# Binder variants against a group II intron maturase domain

The target was a group II intron maturase-specific domain-containing protein from Bacillota.

Target sequence: MASLTKFLEEKLKLRVNRDKSAVDRPWKRKFLGFTFYQFYGKIGIRVHQKSINKFKAKIKEITSRSTGKSIDYRMQKLKQCIIGWINYFGIADISKLTKELDEWTRRRLRMCFWKQWKKIKTKHDNLKRLGANEQKAWEYANTRKGYWRISNSPILSTTLTNTYLETIGYTSIHKRYKQVH

Starting minibinder sequence: SNTIREILKLAAQIVLRKERQAEEVERNGDEELAQKKMAEIRKGTEENLKDFSEEERKMFYELLAKLMKEAMN

Here is the predicted structure of the unmutated complex.
Amino acid sequence: MASLTKFLEEKLKLRVNRDKSAVDRPWKRKFLGFTFYQFYGKIGIRVHQKSINKFKAKIKEITSRSTGKSIDYRMQKLKQCIIGWINYFGIADISKLTKELDEWTRRRLRMCFWKQWKKIKTKHDNLKRLGANEQKAWEYANTRKGYWRISNSPILSTTLTNTYLETIGYTSIHKRYKQVH
Amino acid sequence: SNTIREILKLAAQIVLRKERQAEEVERNGDEELAQKKMAEIRKGTEENLKDFSEEERKMFYELLAKLMKEAMN
Repeated sequence: MASLTKFLEEKLKLRVNRDKSAVDRPWKRKFLGFTFYQFYGKIGIRVHQKSINKFKAKIKEITSRSTGKSIDYRMQKLKQCIIGWINYFGIADISKLTKELDEWTRRRLRMCFWKQWKKIKTKHDNLKRLGANEQKAWEYANTRKGYWRISNSPILSTTLTNTYLETIGYTSIHKRYKQVH
Repeated sequence: SNTIREILKLAAQIVLRKERQAEEVERNGDEELAQKKMAEIRKGTEENLKDFSEEERKMFYELLAKLMKEAMN
């Protein structure tokens, strides 16, 4: 507070010396990565699209199939990234956005699992262990679908469930948002 | 206008929250990180305020000072 007080005292010494154009559309302005919106006469806070894109780019980097990092490593890095982002932006009205980001991030993690399993037998064995029946486990283990397509299939959403991912270390963006907001 | 004042009040609340978070980092013993965070907040604040008039900038800092007084204890 003492440091902030000194900063404020210096800024409050400024004088208005010129005419300047009024702000035409104040909700078009951004401030520290936030934007403002009007809804039924009230002004609210959202996150600027550039800040959302930057967050998604970092998640994409952490969940990139090309890095060869373990699932444990990815969970730790995601936790740090998610907690930091939500601590910064959690005052914004972004409940729906955080749910959408969770769904996208989980899908990326499922893609990472599918690549890590690599061999048909490993895919089969893991699908069985996670609750798939024998026929479905073999059918999907032999799929020719690309990683992103298979990551959205019912076989991965019913085996690598939201609950399972949290059990093994996934930090939910939306749950963290609800704790901070 | 009333709309601009409300936006500037919300912006000041954002800055105050971030300054308090940086102060918490300092209380937890990481003075260097806390000073980096405070410097980033103030630099970003000045950069974003360049799009506002001098009167609006003054209103922002007056609102921030008011919010800071109200938040003390």

All structures and outcomes below were computed, and none was tested experimentally.

## Polar contacts near target Y88 and the N-terminus

The first round changed the binder from R to E at position 17, K to L at position 18 and D to E at position 51, for a large predicted loss. In the starting design, binder R17 had rested on target I91, binder K18 had lain against target Y88 and hydrogen-bonded to its backbone, and binder D51 had touched target R29. The variant could not be placed reliably. Removing positive charge from helix 1 may have mattered, but the mutations were not separated.

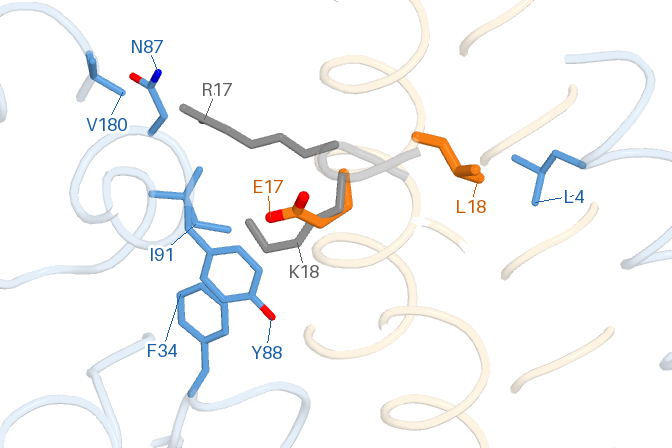
K to L at position 18 and R to E at position 17, overlaid on the parent pose near target N87, Y88 and I91, with old side chains gray, new ones orange and target residues blue. The close-ups each come from a single predicted structure, whose polar contacts are dashed; the discussion ignores those that don't recur across predictions.

Round 2 combined R to H at position 42, E to V at position 56 and F to Y at position 60, and was strongly disfavored by the calculation. Binder R42, on helix 2, had hydrogen-bonded to target S3 and leaned on target F7. On helix 3, binder F60 had met target F31, while binder E56 only grazed target V23. With no trustworthy pose for the variant, the cause remained open.

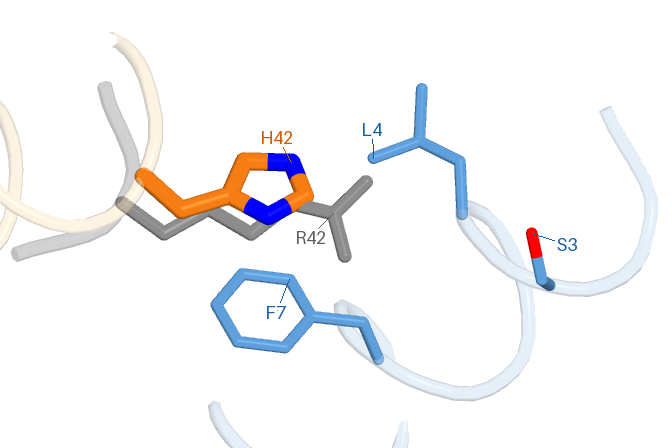
R to H at position 42, beside target S3, L4 and F7.

In round 3, E to Q at position 19, R to M at position 20 and R to V at position 42 were together expected to reduce affinity. Binder E19 had touched target L4, and binder R20 had no consistent partner. Again the pose was uncertain. Valine cannot reproduce the arginine's hydrogen bond to target S3, a plausible cost, although position 42 was never mutated alone.

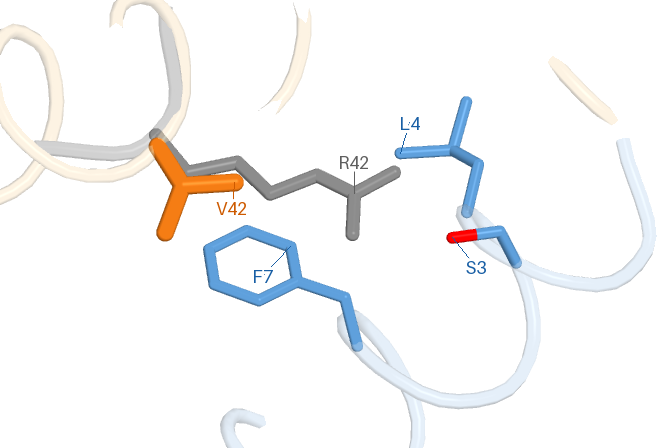
R to V at position 42, superimposed on the parent pose near target S3, L4 and F7.

Round 4 made a single mutation, K to W at position 18, which was predicted to impair binding severely. No dependable pose emerged. A bulky, rigid indole may have fitted poorly where the flexible lysine had lain along target Y88 and reached its backbone.

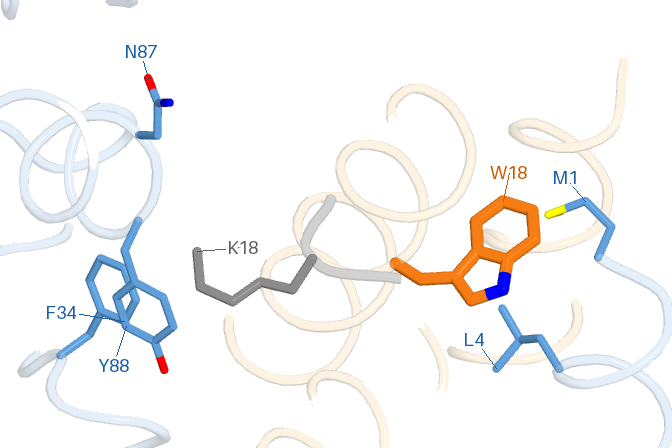
K to W at position 18, overlaid on the parent pose near target F34, N87 and Y88.

## Around target P26 and K11

The starting design was still the parent sequence in round 5, where I to G at position 4 left predicted binding about the same. The isoleucine, early in helix 1, had sat against target P26, which glycine scarcely reached. Elsewhere, binder M72 picked up target M1. The isoleucine contact seemed dispensable in this setting.

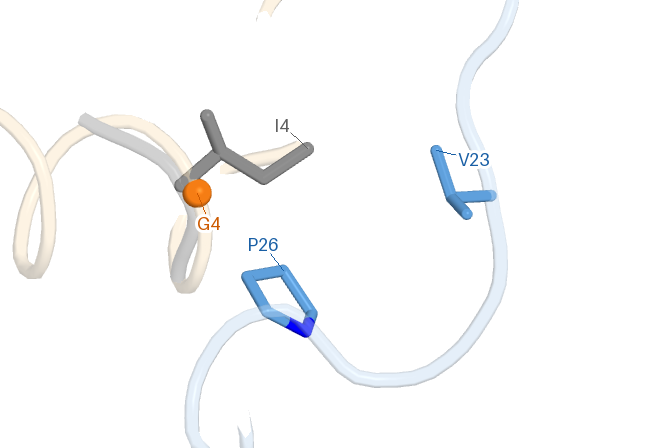
I to G at position 4, next to target V23 and P26.

The mutation in round 6, E to Y at position 46, was neither favored nor disfavored by the calculation. On helix 2, binder E46 had lain against target K11 and formed a salt bridge with it, whereas tyrosine only brushed that lysine. Salt bridges often contribute little when water competes for both charges, which may have applied here.

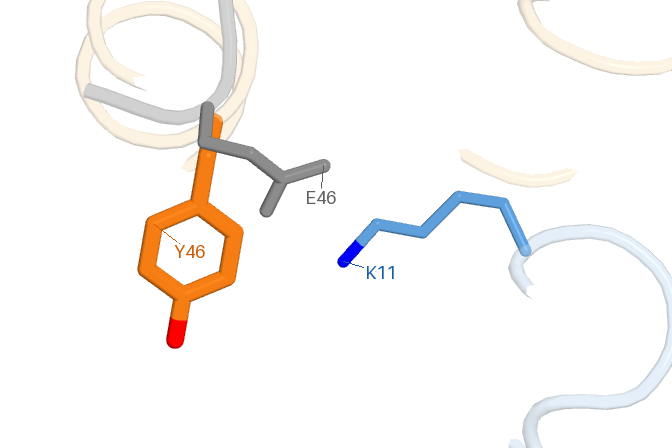
E to Y at position 46, opposite target K11.

Round 7 reversed a charge on helix 3, K to E at position 58, with no appreciable predicted effect. The lysine had only skimmed target L12 and L14, and the glutamate found no lasting partner, so there was probably little to lose. Binder L10 added a contact with target G44, but the parent sequence was kept.

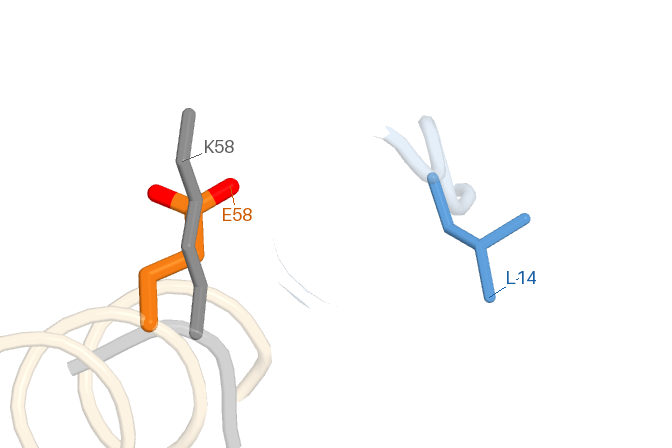
K to E at position 58, near target L14.

## The target's F31 loop and neighboring Y88

Round 8 introduced N to Y at position 48 and produced a large predicted gain. The asparagine, on helix 2, had touched target F31 and hydrogen-bonded to the backbone of target L32. Tyrosine spread across target W27, R29, K30 and F31 and hydrogen-bonded to the backbone of target W27, while its own backbone bonded to target R29. A broad ring tipped with a hydroxyl probably suited this loop, which offered both nonpolar surface and backbone polar groups.

The packing around target F31 also rearranged, with binder I14 arriving and binder L49 and F60 leaving. This variant became the parent sequence.

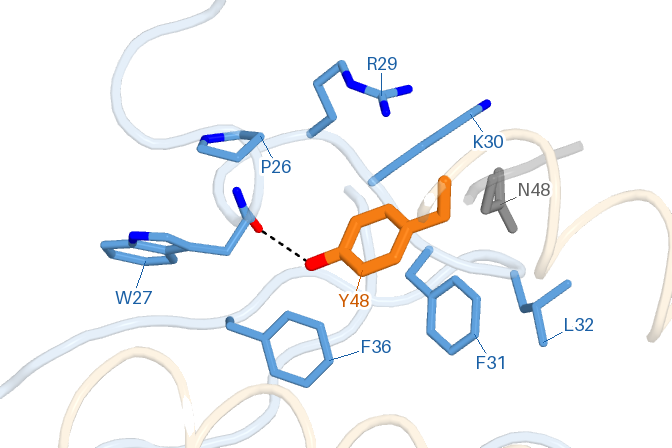
N to Y at position 48, among target W27, R29, K30, F31 and L32.

In round 9, K to L at position 18, L to F at position 64 and L to K at position 67 were jointly expected to enhance affinity. By then binder K18 lay against target L32, F34 and Y88 without its earlier hydrogen bond, and leucine kept the contacts with target L32 and Y88. On helix 3, binder F64 gave up the leucine's contact with target L8, and position 67 had no regular partner before or after.

The pose shifted, separating binder I7 from target I43, binder E19 from target L4 and binder E23 from the backbone of target M1. Leucine may have suited its nonpolar neighbors, but it could not be credited alone, and it had also been part of the predicted loss in round 1. All three mutations were carried into the new parent sequence.

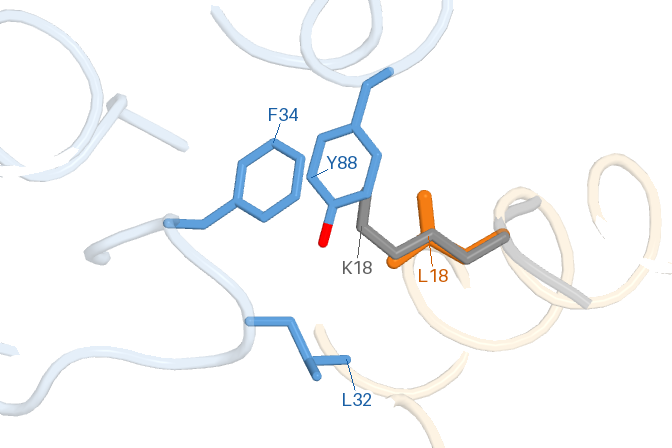
K to L at position 18, beside target L32, F34 and Y88.

Round 10 brought R to A at position 17, L to M at position 18 and G to I at position 44, a combination disfavored by the calculation. Alanine lost the arginine's hydrogen bond to the backbone of target N87 and its contact with target I91, and methionine retained only target Y88. Binder I44 reached target F31 and L32, binder I14 gained target L32, and binder T45 gained target F31. The added packing apparently did not offset the changes on helix 1.

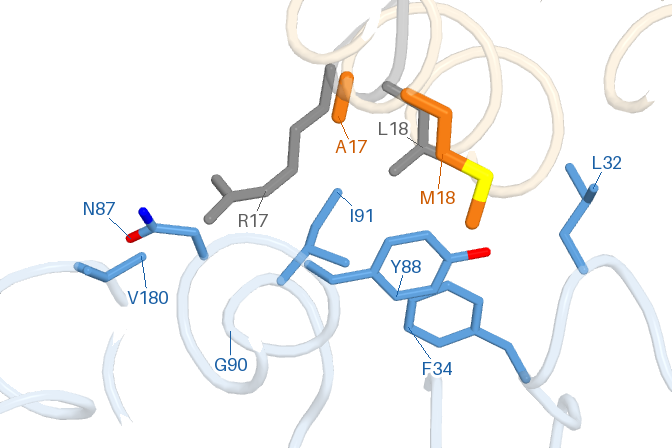
R to A at position 17 and L to M at position 18, with target L32, N87, Y88 and I91.

## The strands carrying target F36 and I43

Predicted affinity held roughly steady in round 11 only in the sense of the combined result of T to W at position 3, I to Y at position 41 and T to V at position 45. Binder position 3 exchanged target W27 for I43. On helix 2, glancing contacts became firmer, with binder Y41 on target Y88 and binder V45 on target F31. As the pose moved, binder I7 regained target I43 and binder F52 left target P26, so gains and losses may have canceled.

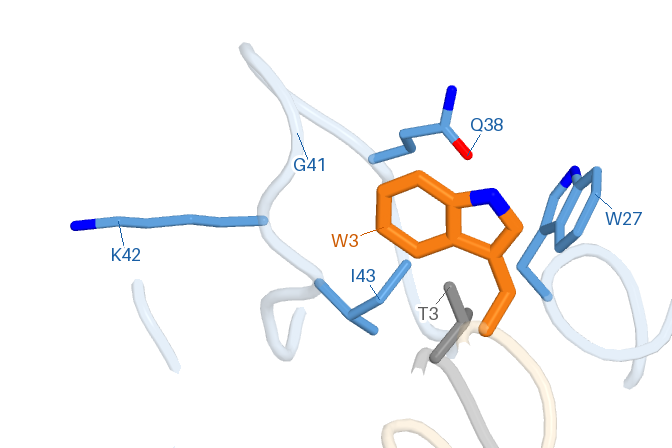
T to W at position 3, near target W27, Q38 and I43.

Round 12 tried E to G at position 6, L to F at position 10 and F to D at position 52, which were predicted to impair binding. Glycine nearly abandoned the glutamate's contact with target I43. Binder F10 kept target F36, I43 and I45 but lost target G44, and binder D52, in the loop after helix 2, no longer held target P26. Lost packing or a helix loosened by glycine could each have contributed.

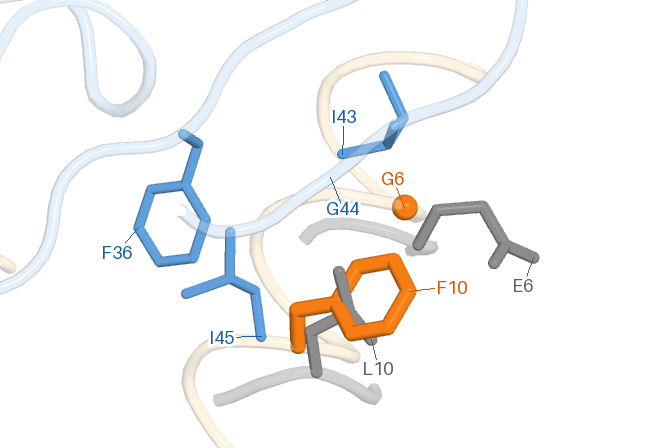
L to F at position 10 and E to G at position 6, with target F36, I43, G44 and I45.

For A to L at position 11, in round 13, the calculation was indifferent. Alanine had touched target F31, and leucine extended to target F36 as well. Binder I7, T45 and Y48 gained target I43, F31 and K30, respectively, while binder L18 lost target L32. There seemed to be room for a larger side chain but no clear reward for it.

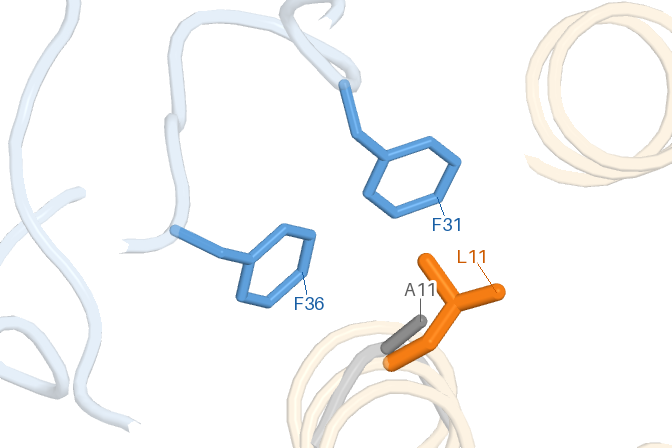
A to L at position 11, beside target F31 and F36.

## From target F31 and L32 across to I91

Round 14 changed T to I at position 45 and gave neither a predicted gain nor a loss. The threonine had hovered at the edge of target F31 and L32, and isoleucine settled against target F31. The contacts did not explain why this closer nonpolar fit made no difference.

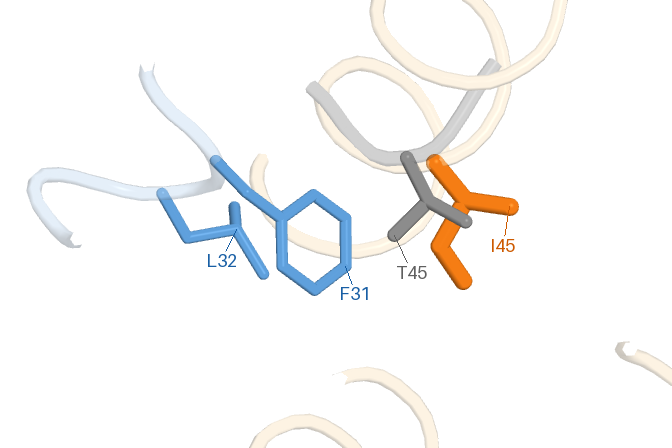
T to I at position 45, next to target F31 and L32.

In round 15, Q to M at position 13, Q to L at position 21 and F to Y at position 52 were expected to reduce affinity sharply. Binder Q13 had rested on target I91, binder Q21 had hydrogen-bonded to the backbone of target N87, and binder F52 had met target P26. Leucine's side chain cannot make that hydrogen bond, but the variant's placement was too uncertain to single out a cause.

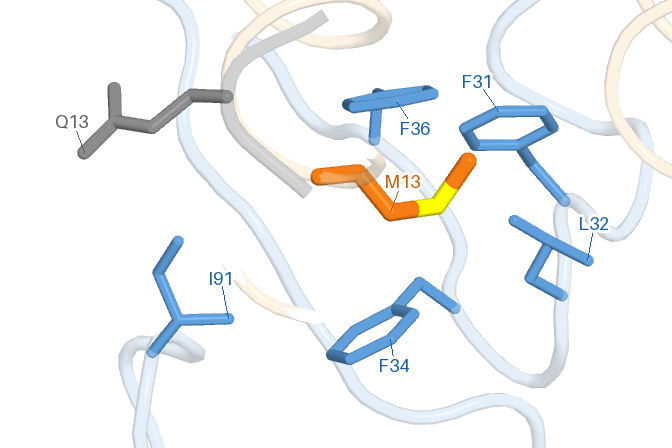
Q to M at position 13, superimposed on the parent pose near target F34, F36 and I91.

Round 16, R to K at position 17, was essentially neutral in the calculation. Lysine kept the contact with target I91 but lost the hydrogen bond to the backbone of target N87. That bond therefore seemed optional. Length or positive charge may have mattered more, though glutamate and alanine had been tried here only alongside other mutations.

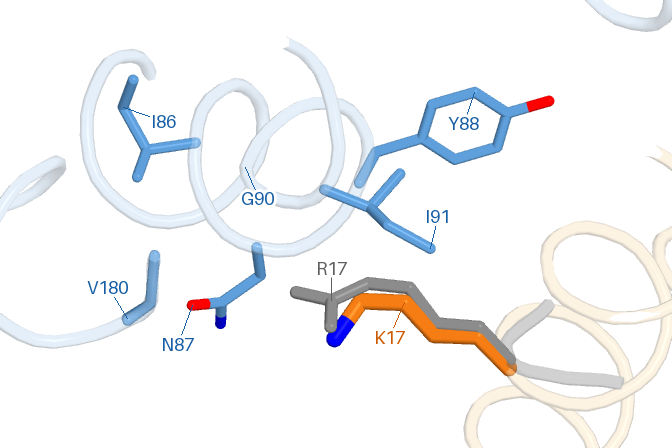
R to K at position 17, near target N87, G90 and I91.

With G to V at position 44, round 17 left expected affinity much as it was. Glycine had hardly reached target F31 and L32, whereas valine lay against target L32. Binder I7, T45 and D51 also picked up target I43, F31 and V23, respectively. As at position 45, extra nonpolar bulk appeared to be merely tolerated.

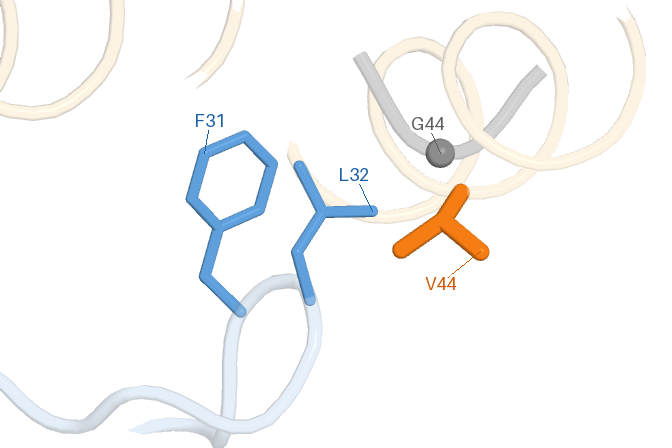
G to V at position 44, beside target F31 and L32.

Round 18 shortened I to V at position 14, with little change in predicted binding. The isoleucine had nestled among target F31, F34, F36, I45 and I91, and valine let go of target F36 and I45. Binder A11 came into contact with target F36, perhaps compensating. The parent sequence was retained.

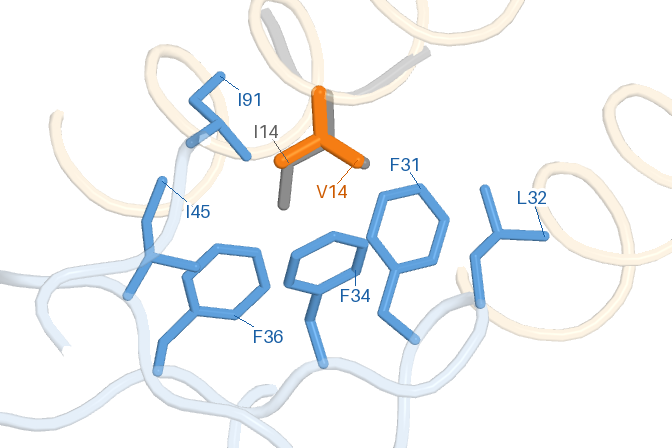
I to V at position 14, among target F31, F34, F36, I45 and I91.

## The whole interface

The best design overall came from round 9. It carried N to Y at position 48, K to L at position 18, L to F at position 64 and L to K at position 67. Its interface was modelled with confidence, and it showed a large predicted gain over the start.

Final sequence: SNTIREILKLAAQIVLRLERQAEEVERNGDEELAQKKMAEIRKGTEEYLKDFSEEERKMFYELFAKKMKEAMN

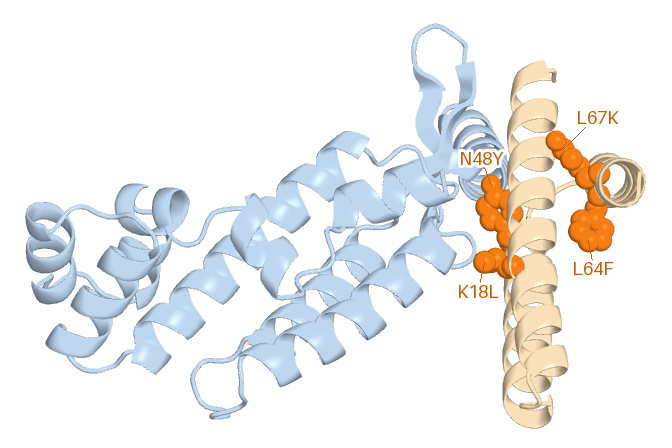
The final complex, with the target pale blue, the binder pale orange and side chains that differ from the start as orange spheres.

The predictions favored a binder whose first helix laid a nonpolar face across the target's strands and loops. Binder I7, L10, A11, I14, V15 and L18 covered a surface that included target F31, L32, F34, F36, I43, I45, Y88 and I91. Aliphatic side chains served here, with some latitude in size at positions 11 and 14. The clearest single preference was tyrosine at binder position 48, which still lay on target R29 and F31 in the final model, although its earlier hydrogen bonds were gone.

Around that face, less certain evidence favored a long, positive side chain at binder position 17 and keeping binder Q13 on target I91, binder Q21 at the backbone of target N87 and binder F52 on target P26. Binder D51 supplied a salt bridge to target R29, while steady contact with the target's N-terminus was absent from the final model.

The calculation argued against tryptophan at binder position 18, and against the tested combinations that replaced binder R42 or F52 or removed the positive charge at position 17. Simply enlarging the nonpolar side chains around target F31 and L32, at binder position 11, 44 or 45, brought no predicted gain.